Researcher: A tryptophan sits among the helices of this site on the EH domain of Saccharomyces cerevisiae EH domain-containing and endocytosis protein 1. The binder is a nanobody.

The target sequence is DIAKFSQLFDRTAKGAQTVAGDKAKDIFLKARLPNQTLGEIWALCDRDASGVLDKSEFIMAMYLIQLCMSHHPSMNTPPAVLPTQLWDSIRLE

The starting nanobody is QLQLVESGGGLVQAGGSMRLSCAASRNISDIAVGWHRQAPGKQRELVAKITSIGTTYADSVKGRFTISRDNTKNTVYLQMNSLKVEDTAVYYCAAFDLEIFKQYWGQGTQVTVSS

Backbone model:
């Protein structure tokens, strides 16, 4: 799944190092989650609150979206903070 | 479409306190809002962020700064206590509209902490 999300980032960013929110929104809306849930996921992943996501942040957002789509009770609302270990687990390079 | 106006900056002595305000042109209850700062010669950094699910702070300001929100005034505040010279920077308010996924920035307000 990480490799799939990494490839999606590359196609969406078209060579840039980040994707802007309006570009990511089209992808995220396909998940059919409530907009508030998608927005909360964005806020967790955009760590520097810059309005764009780098590759790792995008992959984390897609991972959290996938968890919320599985209807897991603990992920029906995203957590208030993401642990460092989770960020380490999705690091590419 | 969303306008942000910062106010409250100025000159303050080290150890002092100051409150910054970020007034939004519309309701911000569903909007993630952050305070950023940029010191001379440094990159802009996130200082504090408030969302519907919580707040976060840069390590350098934890325990000294508090972000809060008054939705009746469409305003986000940054209370800065125990100010240090290294807190000197231009402070920017930024808001991310979670329904349209678009970031907005204010023009910034100067905070200068003198020894």
């Amino acid at each position: 799944d990480i490799a799939k999300f990494s490839q999606l980032f590359d196609r969406t960013a078209k060579g840039a190092q980040t994707v802007a929110g309006d570009k990511a929104k089209d992808i995220f809306l396909k998940a059919r989650l409530p907009n508030q849930t998608l927005g909360e996921i964005w806020a967790l992943c955009d760590r520097d609150a810059s309005g764009v996501l780098d590759k790792s942040e995008f992959i984390m957002a897609m991972y959290l979206i996938q968890l919320c789509m599985s209807h897991h009770p603990s992920m029906n609302t995203p957590p208030a903070v993401l642990p460092t270990q989770l960020w380490d687990s999705i690091r590419l390079e | 479409q969303l306008q942000l106006v910062e106010s409250g900056g100025g000159l303050v002595q080290a150890g002092g306190s100051m409150r910054l305000s970020c007034a939004a042109s519309r309701n911000i209850s569903d909007i993630a809002v952050g305070w950023h700062r940029q010191a001379p010669g440094k990159q802009r950094e996130l200082v504090a962020k408030i969302t519907s699910i919580g707040t976060t702070y840069a390590d350098s300001v934890k325990g000294r700064f508090t972000i809060s929100r008054d939705n009746t005034k469409n305003t986000v505040y940054l209370q800065m206590n125990s100010l240090k010279v290294e807190d000197t920077a231009v402070y920017y308010c930024a808001a991310f509209d979670l329904e349209i996924f678009k970031q907005y920035w204010g023009q910034g307000t100067q905070v200068t902490v003198s020894s």

Modeller: All structures and binding effects here are computed rather than measured, and may be mistaken.

Researcher: In the binder's CDR3, E99 hydrogen-bonds through its backbone to target K25. What does E99D do?

Modeller: It scores about level with the start and is not kept. The bond persists, presumably because it needs no particular side chain.

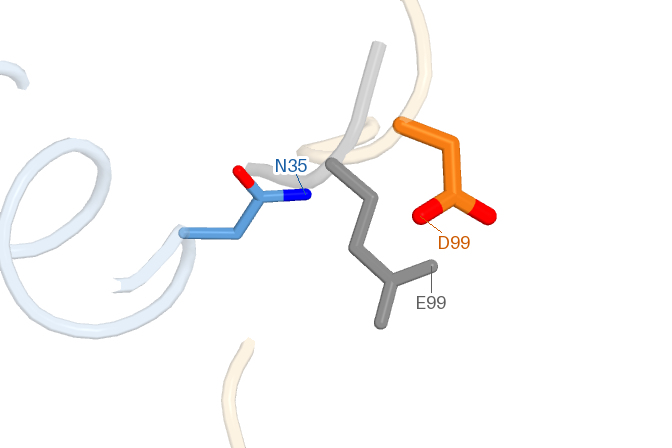
E99D is shown with target N35, with the old side chain gray, the new one orange and target residues blue. Dashes in these pictures mark polar contacts in a single prediction; the discussion ignores those that don't recur across predictions.

Researcher: What about A32Y in CDR1 with I53R and G54A in CDR2? A32 grazes target A43, I53 rests against target E40 and A80, and G54 has no stable contact.

Modeller: This mutant is expected to enhance affinity and becomes the running best. Y32 hydrogen-bonds to target W42 and D46 and packs against both, plus A43 and A49. R53 bonds to the backbone of target P78 and P79, while A54 brushes target A80 and V81. The longer side chains probably bridge gaps, though their contributions are not separated.

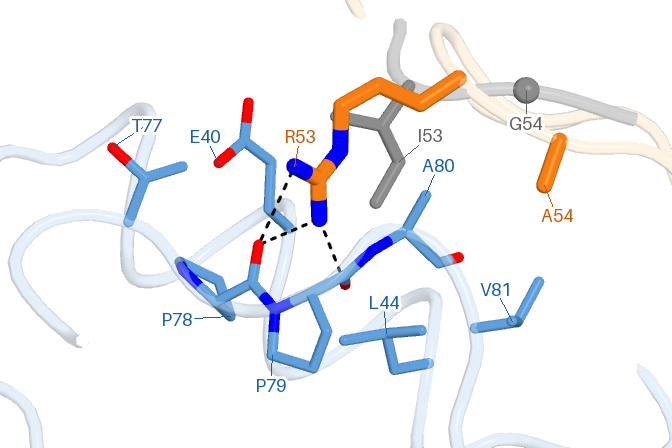
I53R and G54A are shown with target E40, L44 and T77 to V81.

Researcher: Suppose Y32W replaces that tyrosine, alongside F96L and E99Y in CDR3? F96 lies against target W42 and G51, and E99 bonds to target K25.

Modeller: That scores far below the running best. No reliable binding arrangement emerges, so the contacts cannot identify a cause.

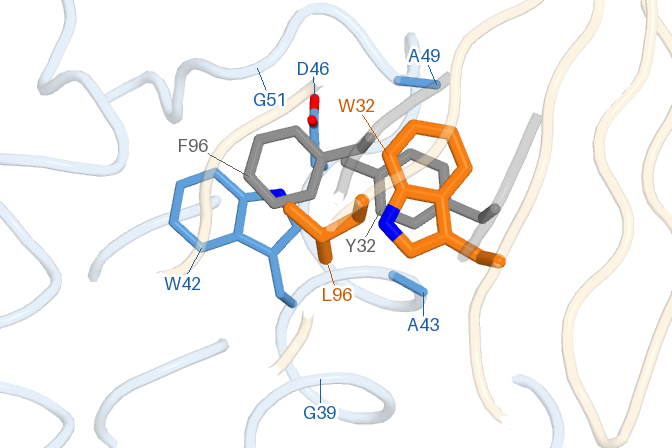
Y32W and F96L are shown with target W42, D46, A49 and G51.

Researcher: CDR3's I100 only skims target K25. How does I100T fare?

Modeller: Predicted affinity hardly moves, so isoleucine stays. Threonine grazes target D22 and K25, suggesting a peripheral position.

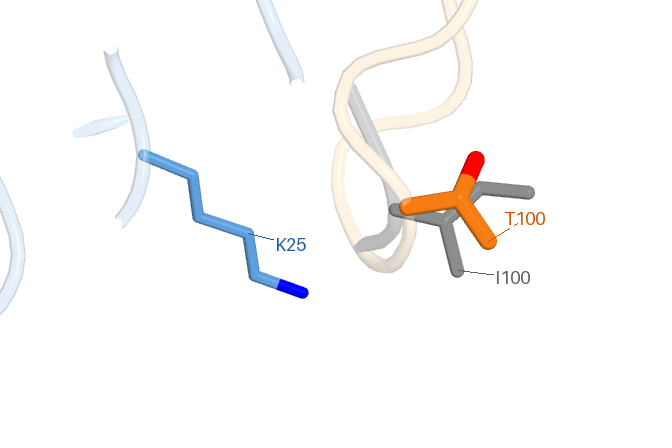
I100T is shown with target K25.

Researcher: In CDR2, K49 hydrogen-bonds to the backbone of target A43 and D46. What happens with K49D?

Modeller: It is expected to hurt greatly, and the nanobody can no longer be placed with confidence. Short, negative aspartate cannot donate hydrogen bonds to backbone carbonyls as lysine does, which is the likely reason.

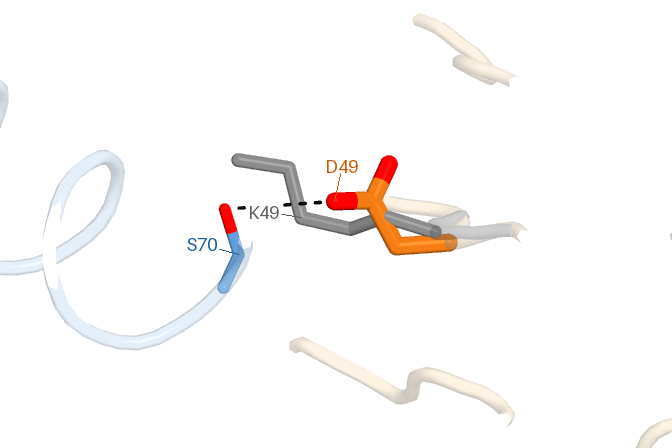
K49D is shown with target S70, with the old binder laid onto the new pose.

Researcher: And K49W, R53F and I100Q together? K49 and R53 both bond to target backbone, while I100 skims target K25.

Modeller: This mutant scores far below the running best, with no dependable pose. Losing the lysine is a plausible cause, given K49D, but three residues change at once.

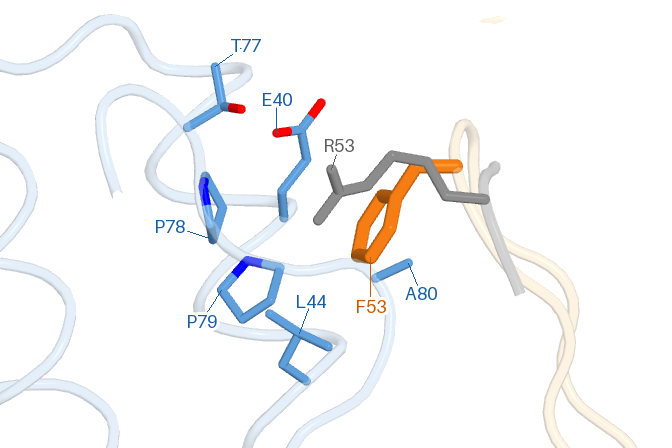
R53F is shown with target E40, L44 and T77 to A80.

Researcher: What if R53F comes with I100Y? Again the arginine starts out bonded to target P78 and P79, and the isoleucine near target K25.

Modeller: The result is about level, and the running best stands. F53 packs against target E40, L44 and A80, perhaps compensating for the lost hydrogen bonds. Y100 scarcely reaches target K25.

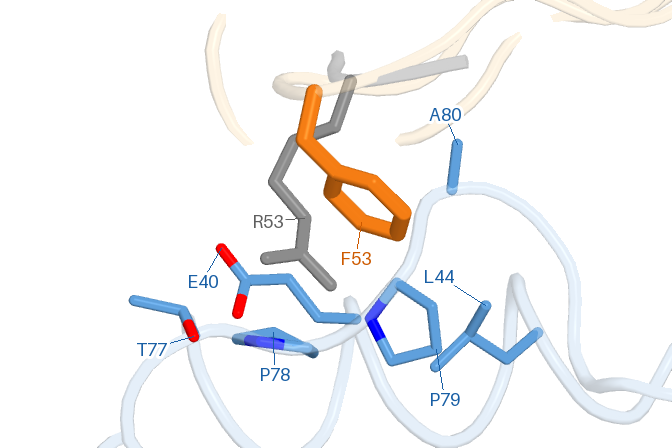
R53F is shown with target E40, L44 and T77 to A80.

Researcher: Both E99 and I100 meet target K25. What does pairing E99D with I100T give?

Modeller: No appreciable change is expected, so neither is kept. D99 retains the backbone bond and T100 stays marginal, as each does alone.

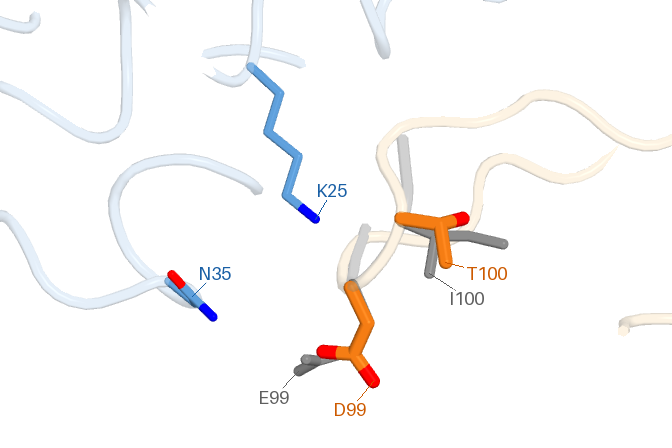
E99D and I100T are shown with target K25 and N35.

Researcher: How about I100T, beside target K25, with D30N and I31F, two CDR1 positions lacking steady contacts?

Modeller: The combination is expected to help, and all three carry forward. N30 and F31 remain off the interface, and T100 at its edge. Elsewhere, binder R53 gains a salt bridge to target E40, binder H36 a bond to target D48's backbone, and binder F101 contact with target G39. An indirect shift in the loops is possible.

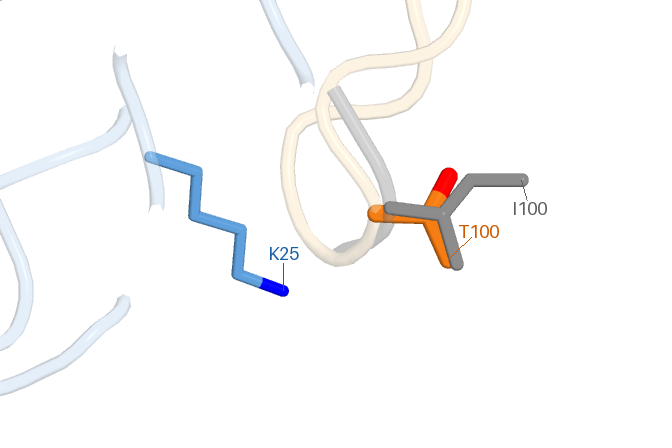
I100T is shown with target K25.

Researcher: Consider Y32A, R53V and A54V. Y32 bonds to target W42 and D46, R53 bonds to target E40 and P78, and A54 brushes target A80.

Modeller: Together they are expected to reduce affinity. A32 merely grazes target A43, while the valines lean on target E40 and A80. That packing probably cannot replace the lost ring and polar bonds.

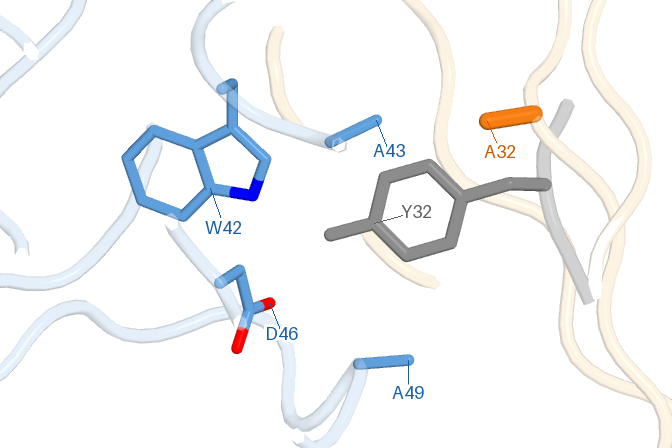
Y32A is shown with target W42, A43, D46 and A49.

Researcher: CDR3's L98 sits against target G39. What does L98S change?

Modeller: It roughly ties the running best and is not adopted. Serine only brushes target N35 and G39, so the leucine's packing seems to add little.

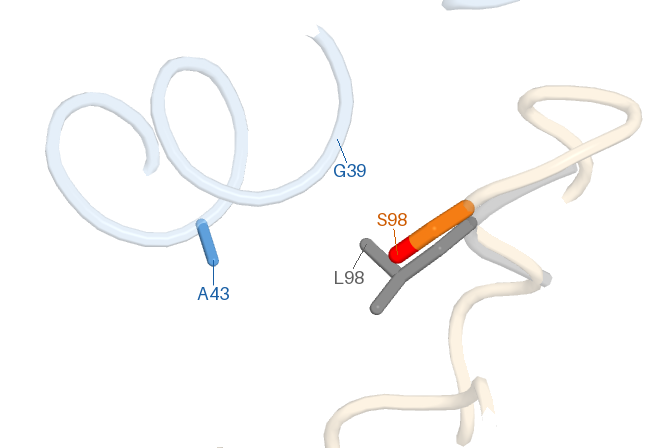
L98S is shown with target G39 and A43.

Researcher: And R53L with F96H? R53 pairs with target E40 and bonds to target P78, while F96 covers target W42 and G51.

Modeller: The pair scores below the running best. L53 keeps only target A80. H96 leaves the tryptophan, bonding to target A49's backbone and touching target S50. Either loss could be responsible.

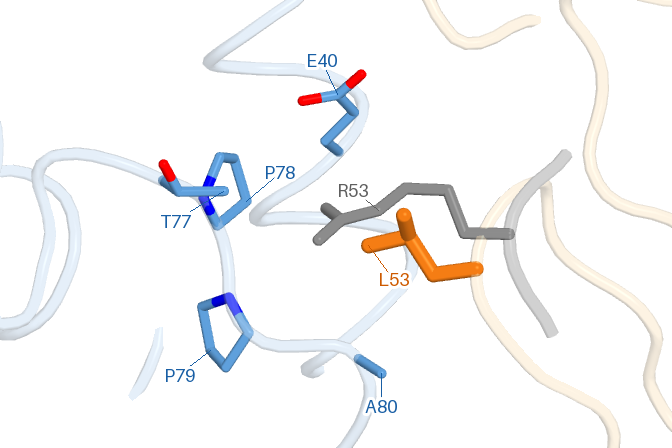
R53L is shown with target E40 and T77 to A80.

Researcher: CDR3's F101 nestles among target G21, K25, F28, L38, G39 and W42. What about F101Q with F96W, at the other phenylalanine touching W42?

Modeller: A large drop in affinity is predicted. W96 still meets target W42 and G51, but Q101 gives up the pocket for a bond to target N35's backbone. Emptying that largely hydrophobic pocket is the likelier cause, though it is not isolated.

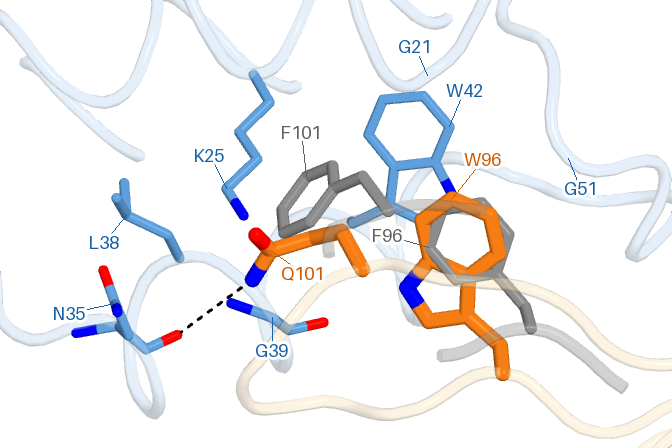
F101Q and F96W are shown with target K25, N35, L38, W42 and G51.

Researcher: T100 lightly touches target K25. What does reverting it with T100I do?

Modeller: It scores slightly above the running best and is kept. Isoleucine makes the same glancing contact, leaving the small gain unexplained.

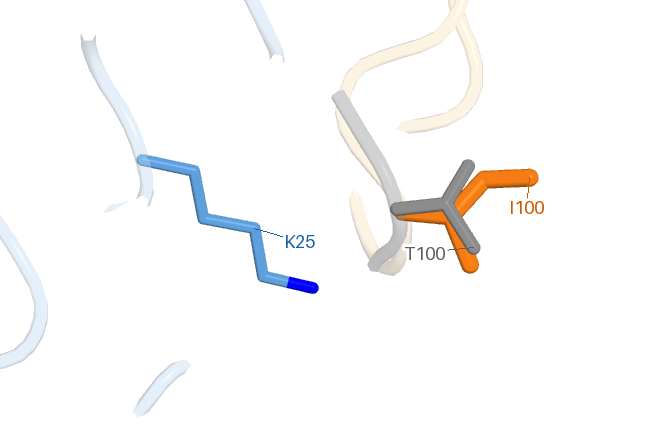
T100I is shown with target K25.

Researcher: What of T55I, at a CDR2 position with no lasting target contact?

Modeller: It is expected to help slightly and carries forward. I55 also stays clear of the target. Nearby binder R53 gains packing against target E40, so the effect may be indirect.

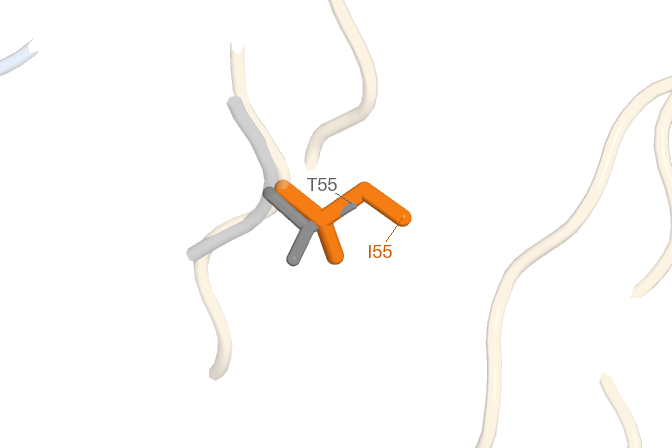
T55I is shown with no target residue close enough to draw.

Researcher: How does V33F fare with E99D? V33 in CDR1 has no steady contact, and E99 has its backbone bond to target K25.

Modeller: This mutant is expected to enhance affinity and becomes the running best. F33 remains off the interface, D99 keeps the bond, and binder Q103 trades a bond to target S50's backbone for one to G51's. Since E99D looks neutral in earlier designs, V33F may be responsible, but the contacts offer no clear mechanism.

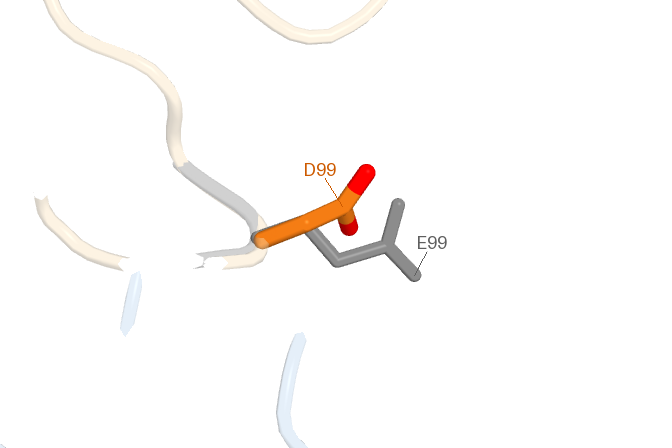
E99D is shown with no target residue close enough to draw.

Researcher: R53 now rests against target E40 and A80 and bonds to the backbone of target P78 and P79. What does R53V do alone?

Modeller: It is expected to hurt, so arginine stays. Valine retains only target A80. It is probably too short for either arginine's hydrogen bonds or phenylalanine's broader packing.

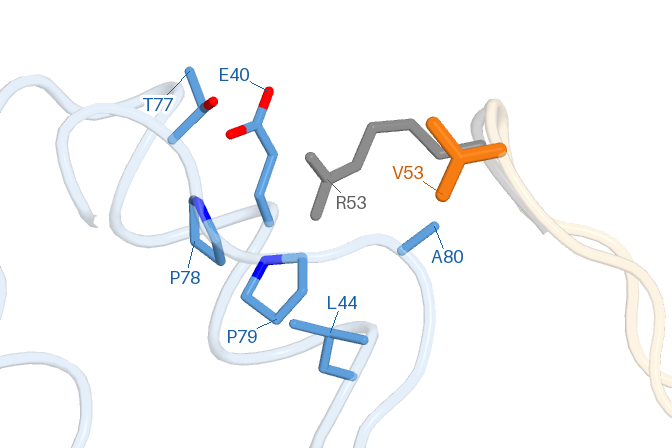
R53V is shown with target E40, L44 and T77 to A80.

Researcher: Which design comes out best overall?

Modeller: The one carrying D30N, I31F, A32Y, V33F, I53R, G54A, T55I and E99D. It scores far above the start, with a confidently predicted interface.

Its sequence is QLQLVESGGGLVQAGGSMRLSCAASRNISNFYFGWHRQAPGKQRELVAKITSRAITYADSVKGRFTISRDNTKNTVYLQMNSLKVEDTAVYYCAAFDLDIFKQYWGQGTQVTVSS

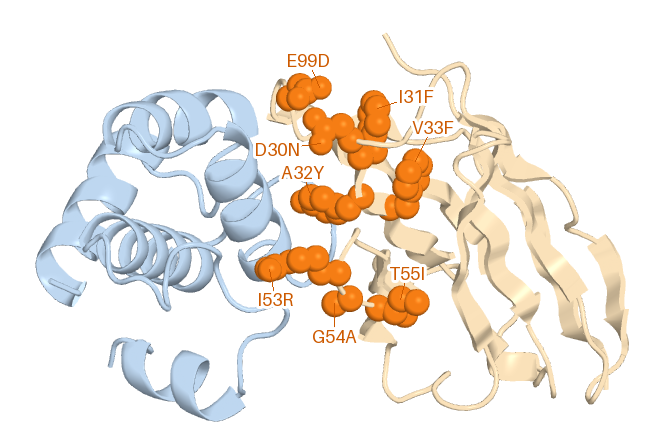
The final complex is shown with the target pale blue, the binder pale orange and side chains that differ from the start as orange spheres.

Researcher: What does this target want from a binder?

Modeller: The predictions favor aromatic rings around target W42: binder F101 in the pocket, F96 alongside, and Y32, which adds hydrogen bonds. They also favor long hydrogen-bond donors that reach the target's backbone, namely lysine at binder position 49 and arginine at 53, where phenylalanine also appears tolerated. Binder H36 and Q103 hold the target loop from D48 to G51.

Binder positions 98 to 100 accept several substitutions, and changes just outside the interface may help indirectly. The predictions argue against aspartate at 49 and valine at 53 and, on the less direct evidence of combined mutations, against replacing the rings at 32, 96 and 101.